The target is a bacterial DNA polymerase beta subunit, possibly a single domain of it.

Target sequence: MGAMAFQDVPMAVEISSTLPDNLALERFCRRHHIVRLSVFGSAAREEIQPQSDVDFLVEYEAGHRHSLVALQQMEDELSELCGGRKVDLVNPRYLNPRLRDRILAEARLQYAEG

Starting nanobody, numbered sequentially along the chain: QVQLVESGGGSVQAGGSLRLSCAASGRTFHLNAMAWFRQAPGKERENVAVINLYEDDTYYAESVKGRFTISRDNAKNTVYLQMNSLKPEDTAVYYCAAQHAGLPPSPEEEEYAYWGQGTQVTVSS

Co-folded model of the target and the binder:
Amino acid sequence: MGAMAFQDVPMAVEISSTLPDNLALERFCRRHHIVRLSVFGSAAREEIQPQSDVDFLVEYEAGHRHSLVALQQMEDELSELCGGRKVDLVNPRYLNPRLRDRILAEARLQYAEG
Amino acid sequence: QVQLVESGGGSVQAGGSLRLSCAASGRTFHLNAMAWFRQAPGKERENVAVINLYEDDTYYAESVKGRFTISRDNAKNTVYLQMNSLKPEDTAVYYCAAQHAGLPPSPEEEEYAYWGQGTQVTVSS
Repeated sequence: MGAMAFQDVPMAVEISSTLPDNLALERFCRRHHIVRLSVFGSAAREEIQPQSDVDFLVEYEAGHRHSLVALQQMEDELSELCGGRKVDLVNPRYLNPRLRDRILAEARLQYAEG
Repeated sequence: QVQLVESGGGSVQAGGSLRLSCAASGRTFHLNAMAWFRQAPGKERENVAVINLYEDDTYYAESVKGRFTISRDNAKNTVYLQMNSLKPEDTAVYYCAAQHAGLPPSPEEEEYAYWGQGTQVTVSS
């Protein structure tokens, strides 16, 4: 029985509770120097399916840099907060410009400092 | 998930040319850069060229400057490496790699999350 006993949660219920609460998310963002975090894609449109990834737009403190390993560790941590779903952390600065306006328009803010 | 498939490798005589292609499929909007790396027998893998997918910005290793050109066709999600004036020391397995949009473009192989299986280029004397 792994590290804990846990309930068998139906897939539909897991989908409806995929996003972390505000406190857990705030702690995550502060720990990782994130100044702004939003969801986009199926999570922002409430169209999440059981296998869907959760897509996040992330902006970091000025001058803060992450290695690929650090980015993957952050995605894994955030995945645990999102019920175990795969997470992609995308920096809007490096996003395809043709899609950027549409993605930003649908994005739903989850955390912003200040 | 992103898949990368290289093509265009082969054998050519010194002074000849080859054009490599790398087609990306899957969730490609998450990519900001693609690159070519190569590994000759008994040597460490090295960067050959990097291209920003959305800006006119490229990087080349000194050993290939003036001979190789990296380019992109975003409509086909494909990156190319035009290799001219080939030398025997260009003989290697050439790998396509792609970088996640969570990171800035880089020539460092440790910054690339996605890799193709490689295509052999052999340049004979």

All structures and changes in binding described here are computed predictions, not laboratory measurements.

Should Gly102Phe be considered a predicted downgrade from the starting design?

Result: Yes, a downgrade. Gly102, in the binder's CDR3, only grazes the target's Leu71, Leu89, Asn91 and Tyr94. With phenylalanine there, the binder cannot be placed reliably. A rigid aromatic ring may be hard to accommodate at this spot.

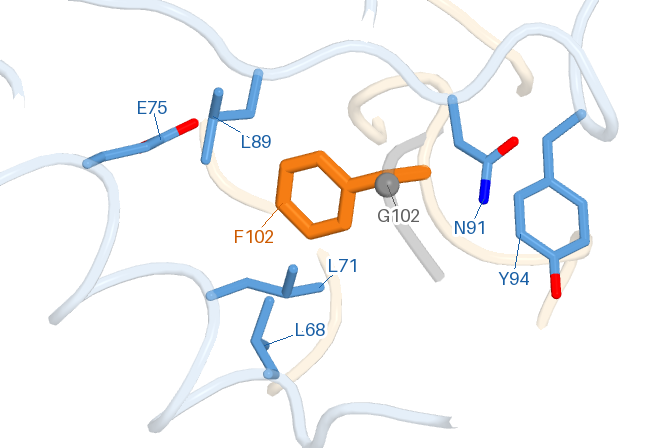
Gly102Phe near the target's Leu71, Leu89, Asn91 and Tyr94, with the old side chain gray, the new one orange and target residues blue. Only one of the repeated predictions is pictured each time, with dashes for its possible hydrogen bonds; the text counts only contacts that most of the models share.

Would Leu103His/Tyr112Asp change predicted binding relative to the current lead, still the starting design?

Result: Yes, it is predicted to weaken. In CDR3, Leu103 rests against the target's helical Leu68 and Leu71, while Tyr112 brushes Leu68. The variant has no dependable bound arrangement. Polar groups plausibly suit this greasy patch poorly, though either substitution could be responsible.

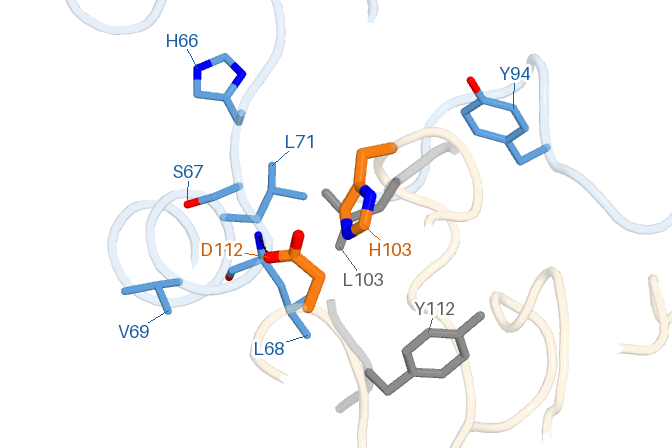
Leu103His/Tyr112Asp with the target's Leu68, Leu71 and Tyr94.

True or false: relative to the current lead, Gly102Leu/Leu103Ile is predicted to favor binding.

Result: False; it is predicted to disfavor binding. Both CDR3 positions border the target's Leu71, and the variant's placement is uncertain. Although both new residues are hydrophobic, added bulk at 102 or branching near the backbone at 103 could spoil the fit.

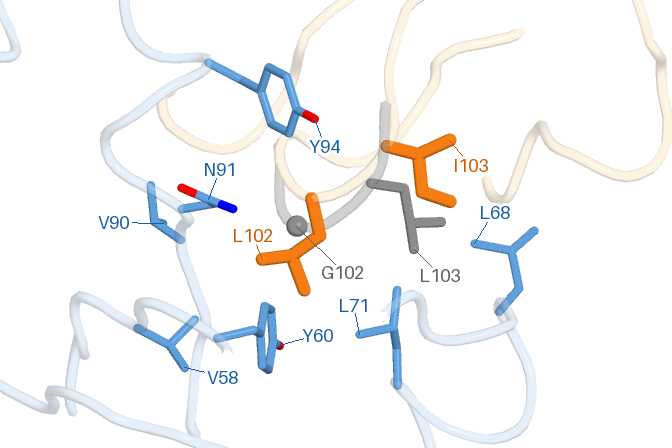
Gly102Leu/Leu103Ile with the target's Leu68, Leu71, Asn91 and Tyr94.

Is Ala101Val expected to be a downgrade from the current lead?

Result: No, essentially a lateral move. Ala101 in CDR3 forms a backbone-to-backbone hydrogen bond with the target's Asn91 and leans on Tyr94. Valine keeps the bond and leans on the target's Val90 instead, apparently trading one nonpolar contact for another. It is not adopted.

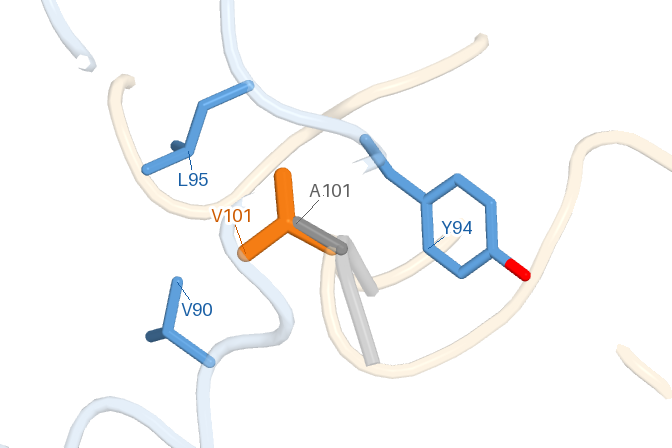
Ala101Val with the target's Val90, Tyr94 and Leu95.

Would Arg27Ile/Tyr112Asn leave the modelled binder holding the target any differently?

Result: Yes, it is predicted to bind more weakly than the current lead, with no trustworthy placement. Arg27 in CDR1 forms salt bridges with the target's Asp55 and Asp88, which isoleucine cannot do. That is a likely cost, but the loss of binder Tyr112, lightly touching the target's Leu68, may also matter.

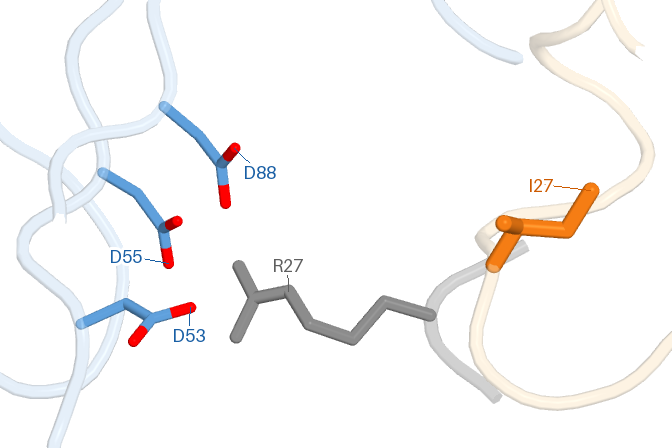
Arg27Ile, laid onto the earlier design's pose, with the target's Asp53, Asp55 and Asp88.

True or false: Ala113Phe is expected to favor binding over the current lead.

Result: False; it is expected to disfavor binding. Ala113 in CDR3 sits against the target's Leu68, and with phenylalanine no convincing complex emerges. The broad, stiff ring may be the wrong shape, however well its chemistry matches a leucine.

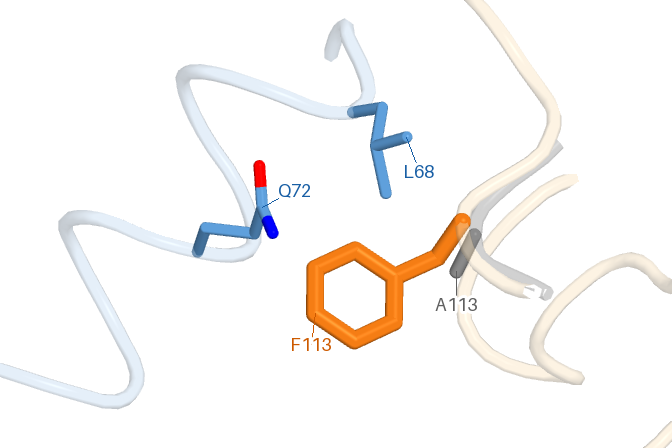
Ala113Phe with the target's Leu68 and Gln72.

Does Tyr54Asn count as a predicted downgrade from the current lead?

Result: No, it comes out about level. Tyr54 in CDR2 lies across the target's Leu95, Asn96 and Pro97. Asparagine retains the Pro97 contact and hydrogen-bonds to the target backbone at Tyr94 and Leu95, which seems to offset the lost ring. The lead keeps tyrosine.

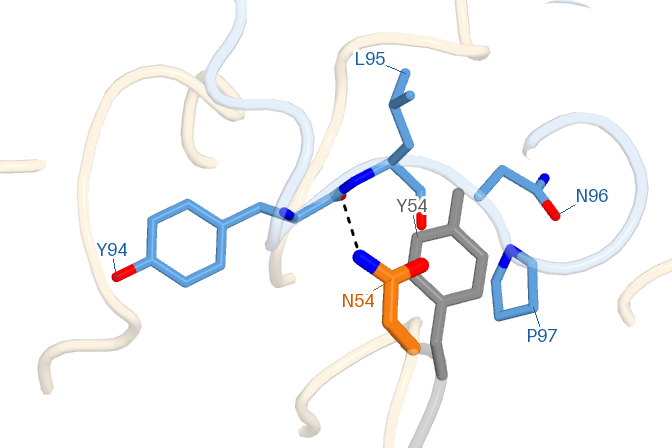
Tyr54Asn with the target's Tyr94, Leu95, Asn96 and Pro97.

Would Asn32Val bind any differently from the current lead in the prediction?

Result: No, essentially no differently. Asn32 in CDR1 touches the target's Tyr94, and the similarly sized valine does the same. The contact apparently needs no polar group in this design. Asparagine stays.

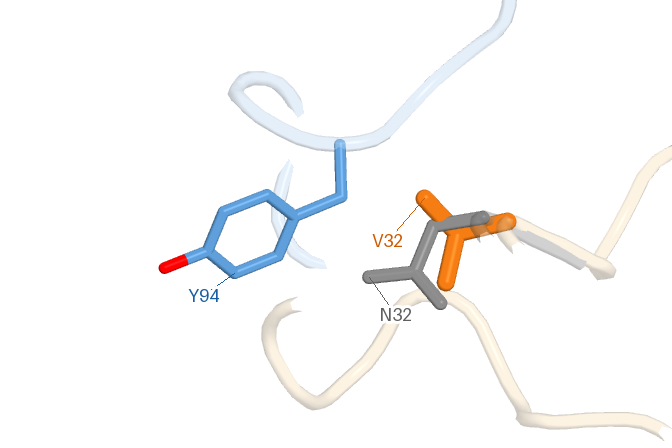
Asn32Val beside the target's Tyr94.

True or false: compared with the current lead, Glu111Asp favors computed binding.

Result: True. The substitution shortens a CDR3 side chain by one carbon while keeping its negative charge. Both residues merely skim the target's Leu68, so the contacts do not explain the gain. This variant becomes the current lead.

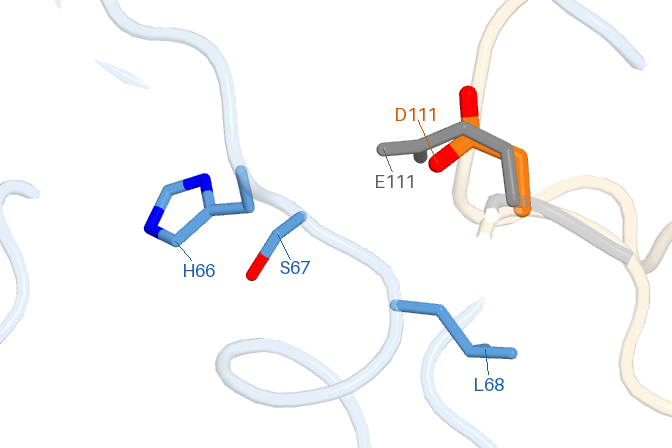
Glu111Asp with the target's His66, Ser67 and Leu68.

Should we regard Asn32Ile/His100Glu as a predicted downgrade from the current lead?

Result: Yes, a large one. The binder's Asn32 touches the target's Tyr94, and His100 in CDR3 rests on Val90; the variant cannot be positioned with confidence. Glutamate may be repelled by the target's nearby Asp88. Valine's tolerance at 32 makes position 100 the likelier cause, but isoleucine is larger and is not tested alone.

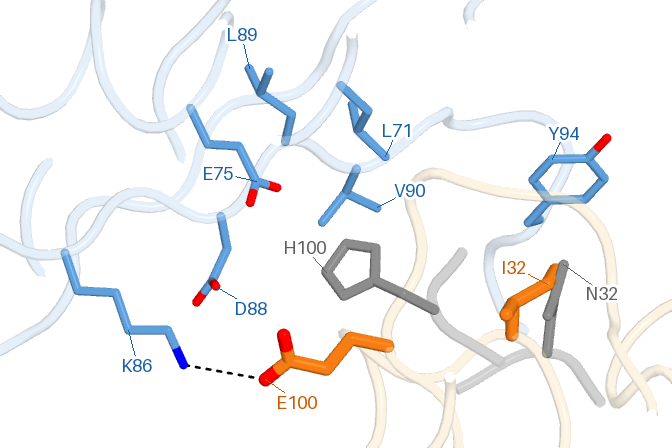
Asn32Ile/His100Glu with the target's Asp88, Val90 and Tyr94.

Would Gly102Phe/Pro104Phe shift predicted binding away from that of the current lead?

Result: Yes, it is predicted to be far weaker, and the binding arrangement is unresolved. Pro104 in CDR3 nestles against the target's Tyr94, which Gly102 also grazes. Gly102Phe is already unfavorable alone in the starting design, and removing proline may additionally loosen the loop.

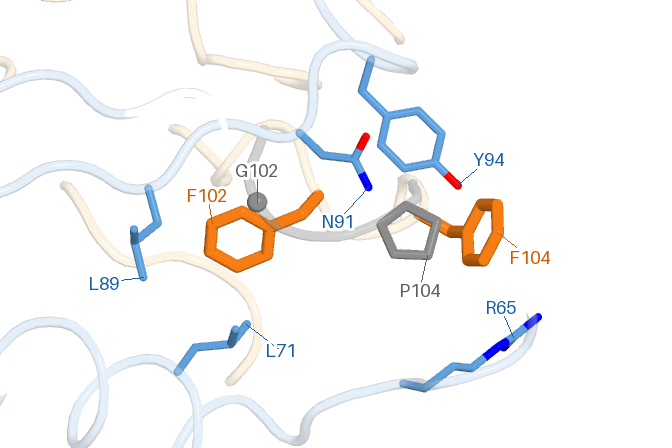
Gly102Phe/Pro104Phe with the target's Arg65, Leu71, Asn91 and Tyr94.

True or false: Phe29Ser/Ala113Lys is predicted to favor binding relative to the current lead.

Result: True, by a wide margin. Lys113 in CDR3 keeps alanine's contact with the target's Leu68 and adds a salt bridge to Glu75, a natural fit for a flexible hydrocarbon stem with a positive tip. In CDR1, Phe29 lies against the target's Phe40, Leu99 and Ile103, whereas serine only brushes Leu95 and Leu99.

Nearby, binder His30 gains contact with Phe40, Ala101 reaches Leu95, and Asn32 swaps packing against Tyr94 for a hydrogen bond to its backbone. The smaller serine may let CDR1 resettle, but neither substitution can be credited alone. Both enter the current lead.

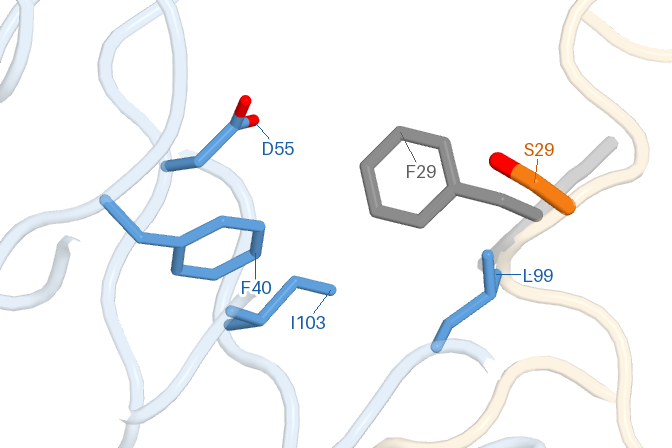
Phe29Ser with the target's Phe40, Asp55, Leu99 and Ile103.

Is Asp56Pro/Lys113Ala a downgrade from the current lead, as modelled?

Result: Yes, a steep one. Alanine at 113 still touches the target's Leu68 but loses the Glu75 salt bridge. Binder Asn32 returns from hydrogen bonding to packing against Tyr94, and Ala101 leaves Leu95, although Arg27 regains a salt bridge to Asp88. This suggests that lysine matters. However, proline at 56 could distort CDR2, even though neither residue there makes lasting contact with the target.

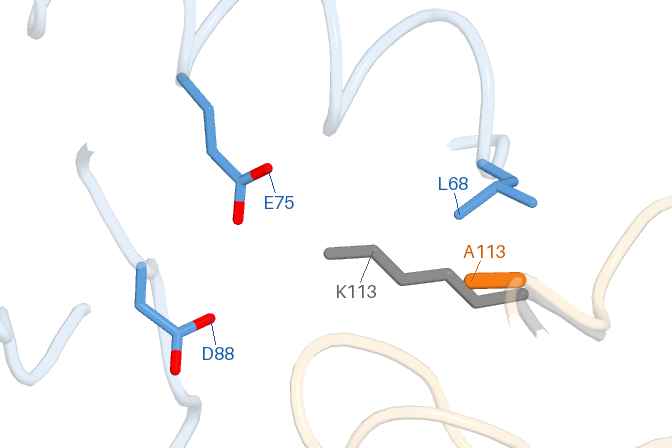
Lys113Ala with the target's Leu68, Glu75 and Asp88.

Would Pro104Tyr be expected to bind any differently from the current lead?

Result: Yes, it is expected to bind more weakly. Tyrosine keeps this CDR3 position's contact with the target's Tyr94 and adds Arg65. Binder Pro105 and Tyr54 also meet Tyr94, and Arg27 pairs with Asp88. But Tyr54 leaves the target's Asn96 and Pro97, and Asn32 loses its hydrogen bond to the Tyr94 backbone. Proline may hold the loop in a shape worth more than the added contacts.

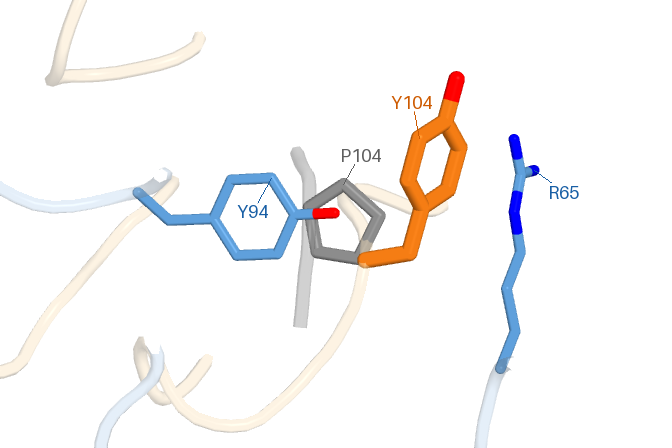
Pro104Tyr with the target's Arg65 and Tyr94.

True or false: against the current lead, Gln99Ile favors predicted binding.

Result: True. Neither glutamine nor isoleucine at this CDR3 position contacts the target consistently, so direct interactions offer no explanation. The hydrophobic, branched residue might steady the base of the loop. It is carried into the current lead.

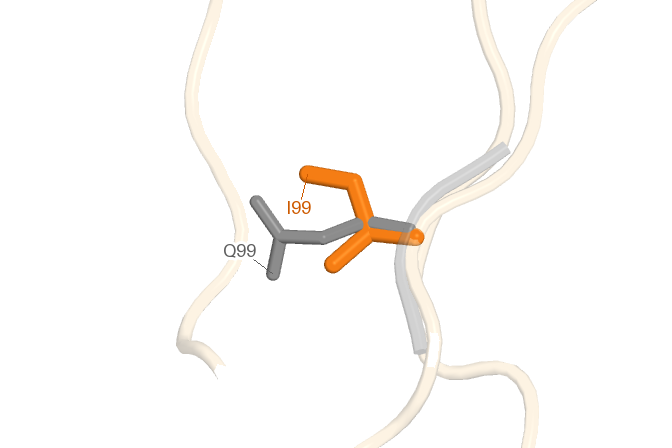
Gln99Ile, with no target residue close enough to be drawn.

Should Gly102Gln be read as a predicted downgrade from the current lead?

Result: No, essentially a sideways step. Where glycine only grazes the target, glutamine rests on Leu71 and hydrogen-bonds to Glu75. Meanwhile, binder His30 loses a hydrogen bond to the target's Asp88, and Ala101 loses contact with Leu95, so gains and losses may cancel. Position 102 can evidently take a flexible polar side chain in this design, but glycine is retained.

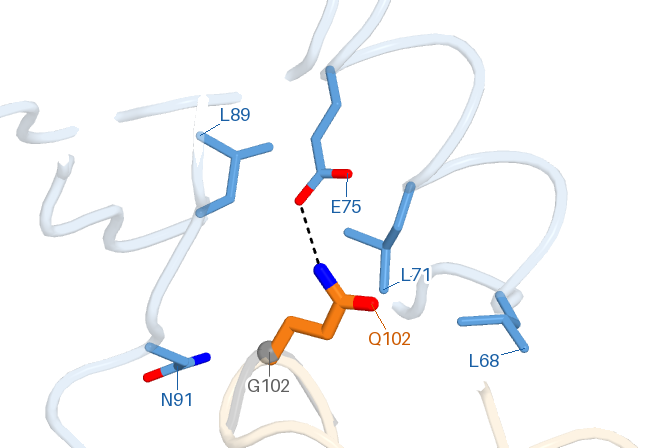
Gly102Gln with the target's Leu71, Glu75, Leu89 and Asn91.

The best design overall carries Phe29Ser/Gln99Ile/Glu111Asp/Ala113Lys. It is predicted to bind far better than the starting nanobody, with a confidently modelled interface.

Final sequence: QVQLVESGGGSVQAGGSLRLSCAASGRTSHLNAMAWFRQAPGKERENVAVINLYEDDTYYAESVKGRFTISRDNAKNTVYLQMNSLKPEDTAVYYCAAIHAGLPPSPEEEDYKYWGQGTQVTVSS

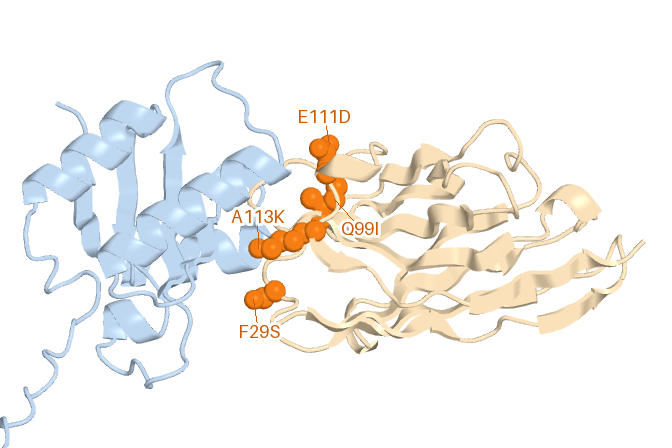
The whole final complex, with the target pale blue, the binder pale orange and side chains that differ from the start as orange spheres.

For this target, the predictions favor a binder that covers nonpolar patches and offers positive charges to the acids beside them. Binder Leu103 covers the target's Leu68 and Leu71, while Lys113 spans Leu68 and Glu75. Binder Arg27 pairs with Asp55, and His30 and His100 both hydrogen-bond to Asp88 and rest on Val90.

Around the target's Tyr94, the favored binder has proline at 104, a small residue at 101 whose backbone bonds to Asn91, and Asn32 bonding to the Tyr94 backbone. Tyrosine or asparagine at 54 can meet the target's Pro97, and glycine or glutamine suits 102. Ile99 and Asp111 help without a clear contact explanation, and Ser29 is favored together with Lys113.

The predictions disfavor aromatic substitutions at binder positions 102, 104 and 113. Less certainly, because these changes come only in pairs, they also caution against replacing Arg27, Leu103 or Tyr112, putting an acid at 100, or placing proline at 56.